# Editing a minibinder against a bacterial nucleotidyl transferase domain

The target, a polymerase nucleotidyl transferase domain-containing protein: MKSEELNVFRKLLAPIFRQKNVIKVVLFGSASRGSLTKKSDLDLMIIKETPKRFFDRYEEFDEIHALIKNRAIDILIYTPEELKNMSHRPFIKRILKEGKSIYEH

The starting 80-residue binder: QRERERRRLIRERKREIFEFVLRRYMPGYRGNYRRAFDSFMNGDDAYISSISPELKRRIRRLIRLMMPPLEDYIDEYLDQ

Predicted starting complex, target first:
Amino acid sequence: MKSEELNVFRKLLAPIFRQKNVIKVVLFGSASRGSLTKKSDLDLMIIKETPKRFFDRYEEFDEIHALIKNRAIDILIYTPEELKNMSHRPFIKRILKEGKSIYEH
Amino acid sequence: QRERERRRLIRERKREIFEFVLRRYMPGYRGNYRRAFDSFMNGDDAYISSISPELKRRIRRLIRLMMPPLEDYIDEYLDQ
């Protein structure tokens, strides 16, 4: 994803993440690698402190799908503790190493 | 036995992910979710022929990405 396009997404999504007290959002997958000849899926890893059960976290972020209609969007929502406990897993290491931060509190 | 219970809990969480993803990405799906999950896991099309190959691949990917924290919770539960 090009720098200009990435900044458009940052500006569009930042108010949502700020209002919802998100800690960090990392763009990963094909969109993070910047080799796009067609619109790629957006893969977002959202880090947020929350007491909600795993599947109950997703409803409050449904407005992202309403804002970005021209791409498929996959969202993963982890707590900081969950991310810490998974830090040894290769896919987490790859996301954190190769992903692009699009929001940080 | 712990290992048998672990496998059963893991399958249950995978079913929950499958149903969660299908409800979000195919809200018009009107089939039996439990039978659809069983067909999906067995690799047959009996109850999932209406689900696009793209969505099937997406569900497999999201199961892989969402399972790790749920596996950790299962292990914590079983170790109590």
């Amino acid at each position: 994803m090009k720098s200009e396009e990435l900044n458009v997404f940052r500006k569009l999504l930042a108010p949502i993440f700020r209002q919802k007290n998100v800690i960090k959002v990392v763009l990963f997958g094909s969109a993070s690698r910047g080799s796009l000849t067609k619109k790629s899926d957006l893969d977002l890893m959202i880090i947020k402190e929350t007491p909600k059960r795993f599947f109950d976290r997703y409803e409050e972020f449904d407005e992202i799908h309403a804002l970005i209609k021209n791409r498929a969007i996959d969202i993963l929502i982890y707590t900081p503790e969950e991310l810490k406990n998974m830090s040894h897993r290769p896919f987490i290491k790859r996301i954190l190493k190769e992903g692009k931060s699009i929001y940080e509190h | 036995q712990r290992e048998r219970e672990r496998r059963r809990l893991i399958r249950e969480r995978k079913r929950e992910i499958f149903e969660f993803v299908l409800r979000r990405y195919m809200p018009g799906y009107r089939g039996n979710y439990r039978r659809a999950f069983d067909s999906f896991m067995n690799g047959d099309d009996a109850y999932i022929s209406s689900i696009s190959p793209e969505l099937k691949r997406r569900i497999r990917r999201l199961i892989r990405l969402m399972m790790p924290p749920l596996e950790d919770y299962i292990d914590e539960y079983l170790d109590q």

The site combines a hydrophobic surface (target F54, F55, Y58, L76, Y78, M86 and F91) with charged groups, including target D43, D62, D74, E82 and R89. The binder meets it with helices 1 and 3. All structures and binding outcomes here are computed, not measured. Each round edits the running best, initially the starting binder, and is judged against it.

## I17->L/R61->E/P68->V/P69->I

In prediction, I17->L/R61->E/P68->V/P69->I is a large setback. The hydrophobic replacements keep their partners, but binder R61, in helix 3, loses its salt bridges to target D43 and D74. Placing glutamate near these aspartates plausibly contributes.

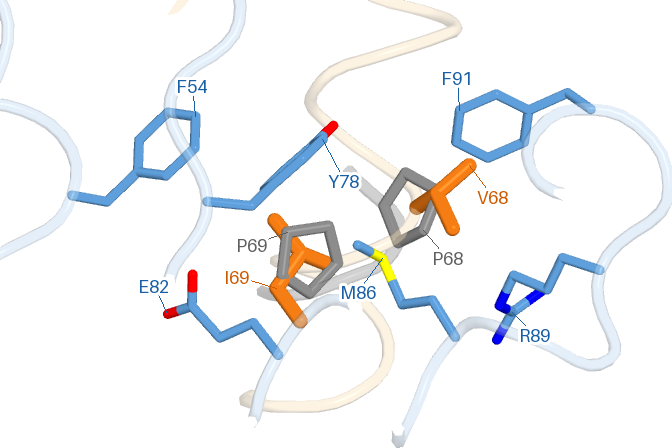
P69->I and P68->V near target F54, Y78, R89 and F91, with old side chains gray, new ones orange and target residues blue. Each close-up shows one of several predicted models, with close polar atoms joined by dashes; some don't hold up in repeat predictions, and the text doesn't count them.

## D38->E/P69->Y

The D38->E/P69->Y variant shows much poorer predicted binding. Position 38, in helix 2, has no stable contact either way. The tyrosine keeps proline's partners and hydrogen-bonds to target E82, but binder Y25 and L65 lose backbone hydrogen bonds, suggesting a shifted fit.

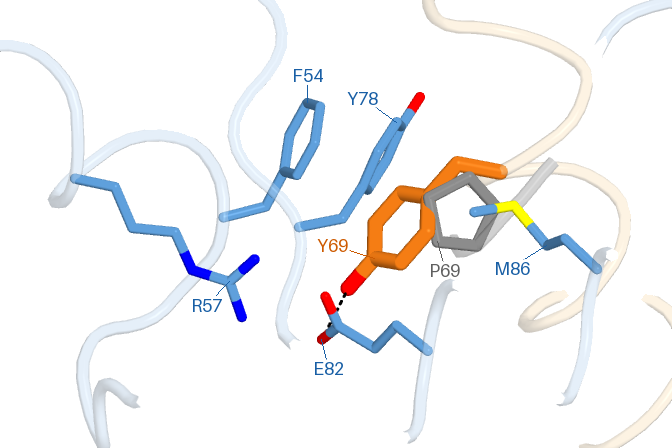
P69->Y beside target F54, Y78, E82 and M86.

## I17->A/D72->T

Variant I17->A/D72->T brings a predicted affinity gain and becomes the running best. Alanine in helix 1 still touches target F55, which binder L70 now also reaches, and binder R58 gains a salt bridge to target D41. Binder positions 71 and 72 lose theirs to target R89. The smaller alanine may allow closer seating, though neither edit is isolated.

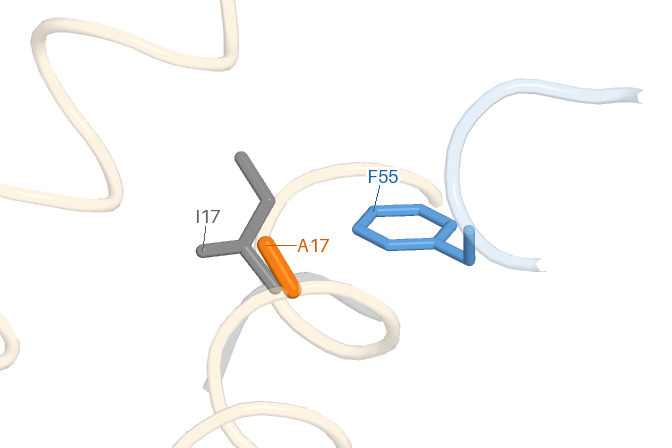
I17->A beside target F55.

## A17->R/M66->Y

For predicted binding, A17->R/M66->Y is very harmful. No reliable bound arrangement emerges. Alanine lay against target F55 and methionine against target F54 and L76, where a long charged chain and a rigid ring may fit poorly.

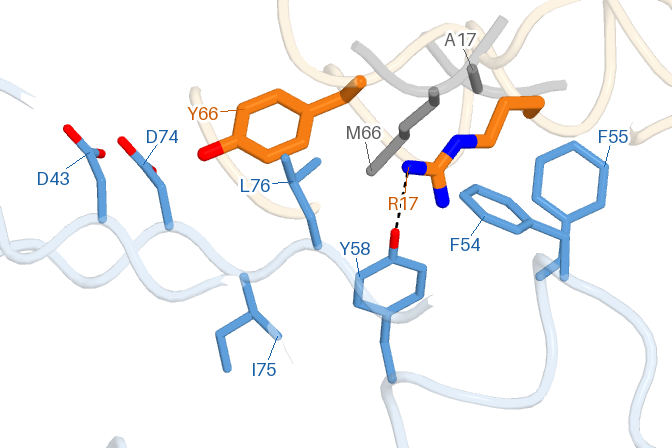
M66->Y and A17->R near target F54, F55, Y58 and L76.

## R61->N/L62->Y/P68->Y/P69->M

Modeled binding by R61->N/L62->Y/P68->Y/P69->M trails the running best by far. Binder Y62 adds a hydrogen bond to the backbone of target I75, but asparagine forfeits the salt bridges to target D43 and D74. Binder Y68 keeps target F91 while losing M86 and R89. Either loss could matter.

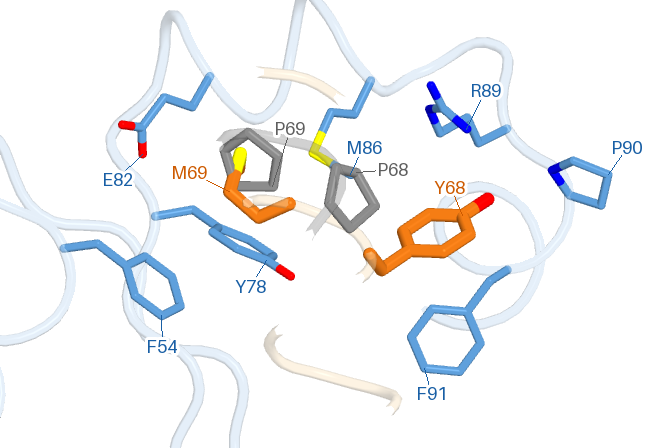
P69->M and P68->Y near target Y78, M86, R89 and F91.

## A17->S/F20->I/R58->Y/Y73->M

Modeling suggests that with A17->S/F20->I/R58->Y/Y73->M the binder loses much affinity. Its placement is uncertain. The edits remove a ring resting on target F55 and Y58, a charge paired with target D41 and D74, and a hydroxyl suited to target E82.

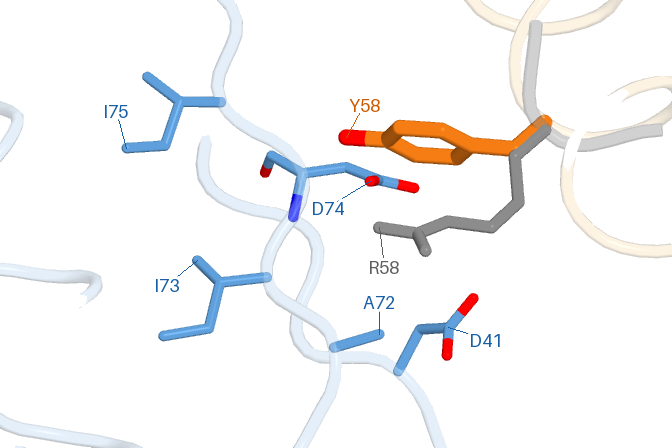
R58->Y near target D41 and D74, with the variant laid onto the earlier design's pose.

## R24->Y/L70->M

R24->Y/L70->M is a predicted setback. Methionine preserves packing on target F54 and F55. In helix 1, tyrosine trades the salt bridge to target D62 for hydrogen bonds to target D62 and H65, perhaps a poor exchange beside an acid. Binder Y25 also loses its bond to target D74.

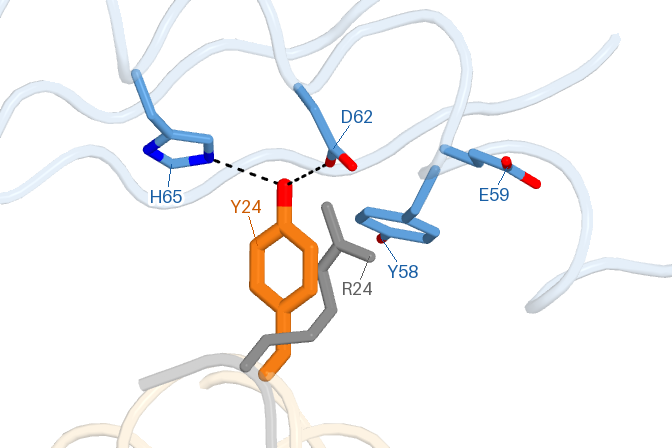
R24->Y beside target D62 and H65.

## R24->H/Y25->T/P69->Q/L70->Y

The R24->H/Y25->T/P69->Q/L70->Y variant shows far weaker modeled binding. It finds no dependable position. Shorter helix 1 side chains may fail to reach target D62 and D74, while glutamine brings polarity to the patch around target F54 and M86.

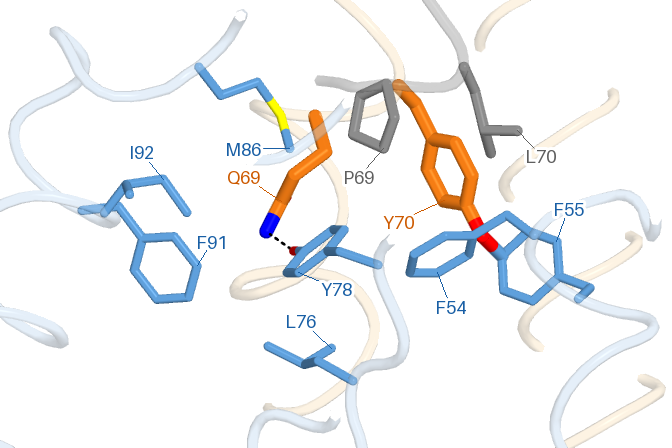
P69->Q and L70->Y near target F54, F55, Y78 and M86.

## A17->V/R61->S/L65->F/Y73->Q

Variant A17->V/R61->S/L65->F/Y73->Q gives a predicted affinity loss. Valine and phenylalanine keep their predecessors' contacts. Serine, however, drops the salt bridges to target D43 and D74, and glutamine only grazes target E82, making these the likelier causes.

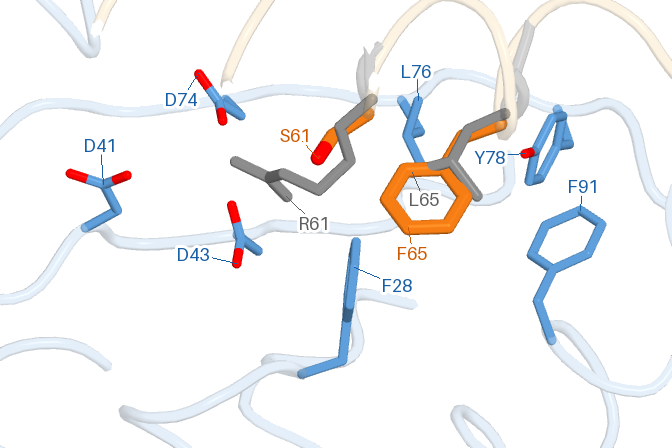
L65->F and R61->S near target F28, D43, D74, L76 and F91.

## E12->R/A17->I/Y47->D/Y77->E

For modeled binding, E12->R/A17->I/Y47->D/Y77->E is harmful. Only position 17 steadily touches the target, at F55. With isoleucine restored, binder L70 loses that ring, which supports a preference for alanine, although the other edits could act indirectly.

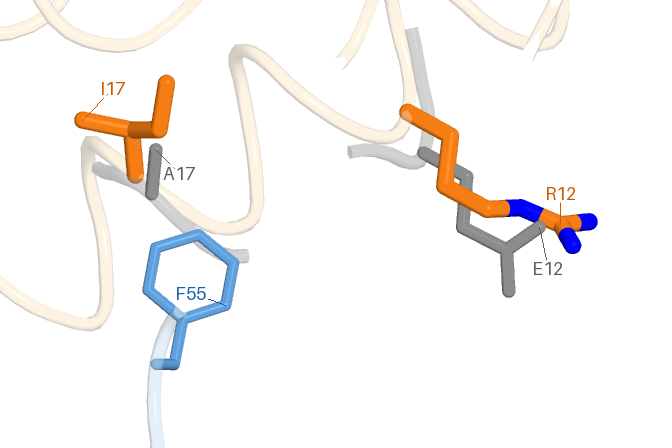
A17->I and E12->R, with target F55.

## R24->I/E54->R/L65->W/P69->W

Predicted binding by R24->I/E54->R/L65->W/P69->W falls far behind the running best. No convincing complex forms. Replacing binder E54 removes a like charge near target D41, but isoleucine cannot pair with target D62, and the tryptophans may crowd the surface around target Y78 and F91.

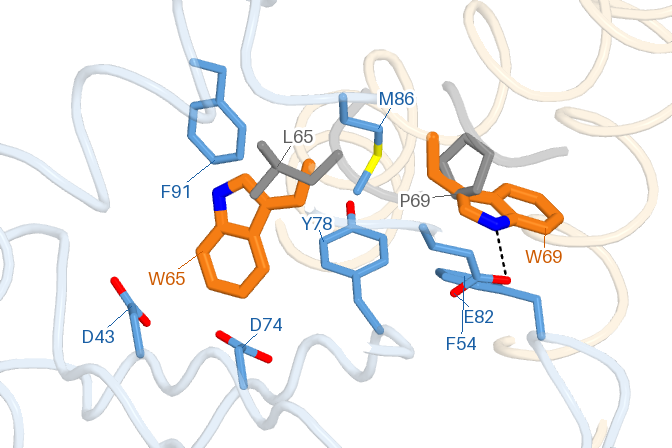
L65->W and P69->W near target F54, Y78, M86 and F91.

## A17->M/Y25->L

Modeling indicates that A17->M/Y25->L costs the binder much affinity. Methionine still meets target F55, but leucine lacks the hydroxyl that bonded to target D74 and the I73 backbone. Binder R58 also loses target D41. Both added bulk and lost polar contacts could contribute.

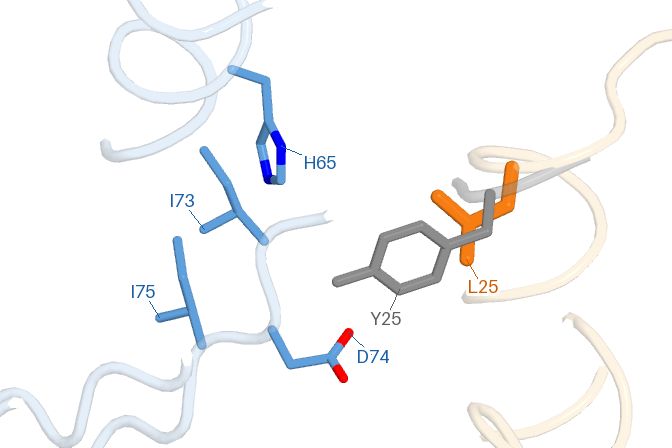
Y25->L near target H65, I73 and D74.

## L62->H/L65->M/L70->P/Y73->H

L62->H/L65->M/L70->P/Y73->H is a major predicted setback. The model cannot place this variant confidently. The replaced leucines touched target D74, F91 and F55, among others, and a new proline may distort helix 3.

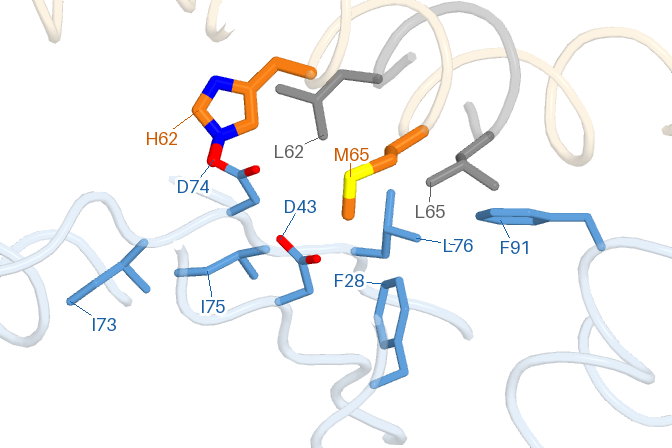
L65->M and L62->H near target F28, D74, L76 and F91.

## L65->Q/P69->Y

The L65->Q/P69->Y variant shows much poorer computed binding. Tyrosine retains proline's packing partners, but glutamine loses target F28 and the backbone hydrogen bond to target Y78. A polar amide probably suits this hydrophobic spot badly. Binder Y25 also loses its hydrogen bonds.

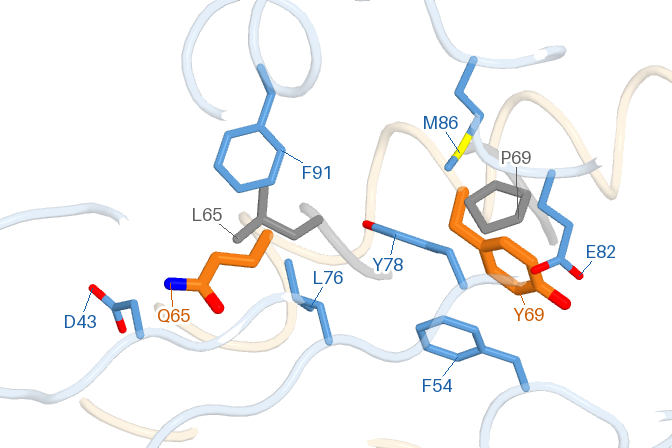
L65->Q and P69->Y near target L76, Y78, M86 and F91.

## A46->E/P69->Y/L70->F/E76->M

Variant A46->E/P69->Y/L70->F/E76->M yields a predicted affinity gain and becomes the running best. Tyrosine again covers target F54, Y78, E82 and M86, while phenylalanine keeps target F55 but leaves F54. Methionine makes a new contact with target N85, and loop position 46 remains uninvolved. Binder Y25 loses its hydrogen bonds, while binder R58 gains one to the target I73 backbone. Since P69->Y also appears in two losing variants, its value may depend on the accompanying edits.

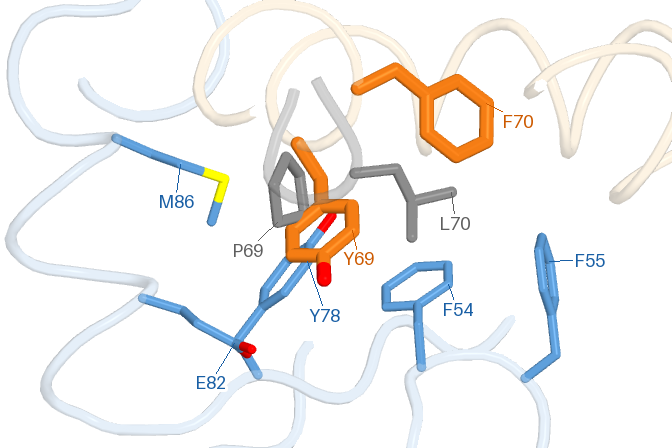
P69->Y and L70->F near target F54, F55, Y78, E82 and M86.

## A17->G/Y25->F/F70->I/Y73->I

For predicted binding, A17->G/Y25->F/F70->I/Y73->I is detrimental. Glycine only brushes target F55, the isoleucine at 70 misses it, and the one at 73 leaves target E82 and N85. Binder Y25 was already marginal, so reduced packing is the likelier explanation, along with binder R58's lost salt bridge to target D74.

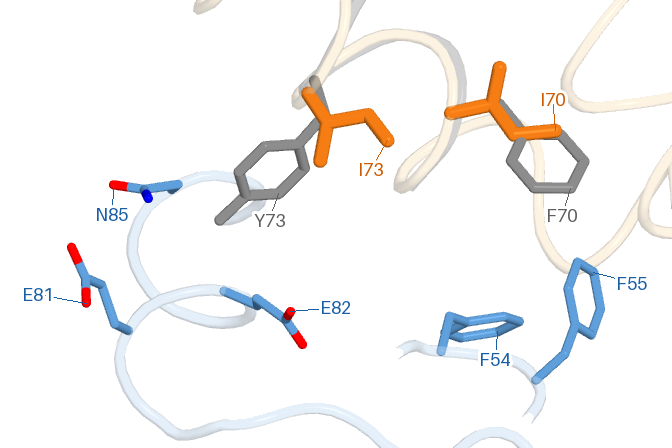
Y73->I and F70->I near target F54, F55, E82 and N85.

## What the predictions favor

The best design carries I17->A/D72->T and A46->E/P69->Y/L70->F/E76->M, with a confidently modeled interface and better predicted binding than the start: QRERERRRLIRERKREAFEFVLRRYMPGYRGNYRRAFDSFMNGDDEYISSISPELKRRIRRLIRLMMPYFETYIDMYLDQ

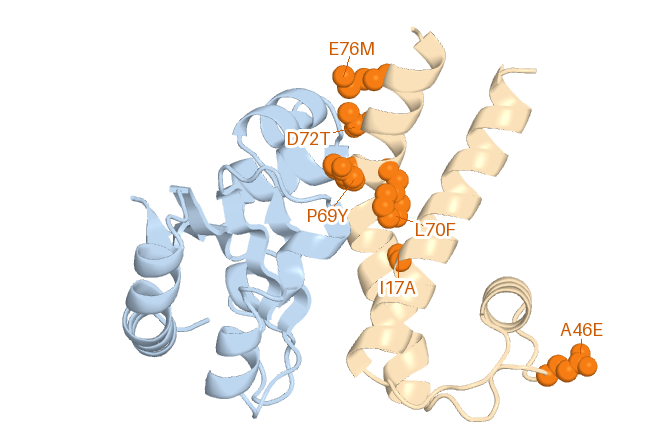
The final complex, with the target pale blue, the binder pale orange and side chains that differ from the start as orange spheres.

Because every round combines edits, preferences at single positions remain inferences. The predictions favor a hydrophobic center: binder A17, F20, M66 and F70 around target F55, binder L65 against target F28, L76 and F91, and binder P68 and Y69 across target F91, M86 and Y78. Around it, they favor arginines at binder positions 24, 58 and 61 facing the target's aspartates, and a hydrogen-bonding ring at 73 by target E82 and N85. Binder M76 adds packing on target N85, while binder E71, T72 and D75 engage target R89.

They disfavor removing those arginines, replacing binder Y25 or Y73, making position 65 polar or bulkier, and moving position 17 away from alanine in either direction of size.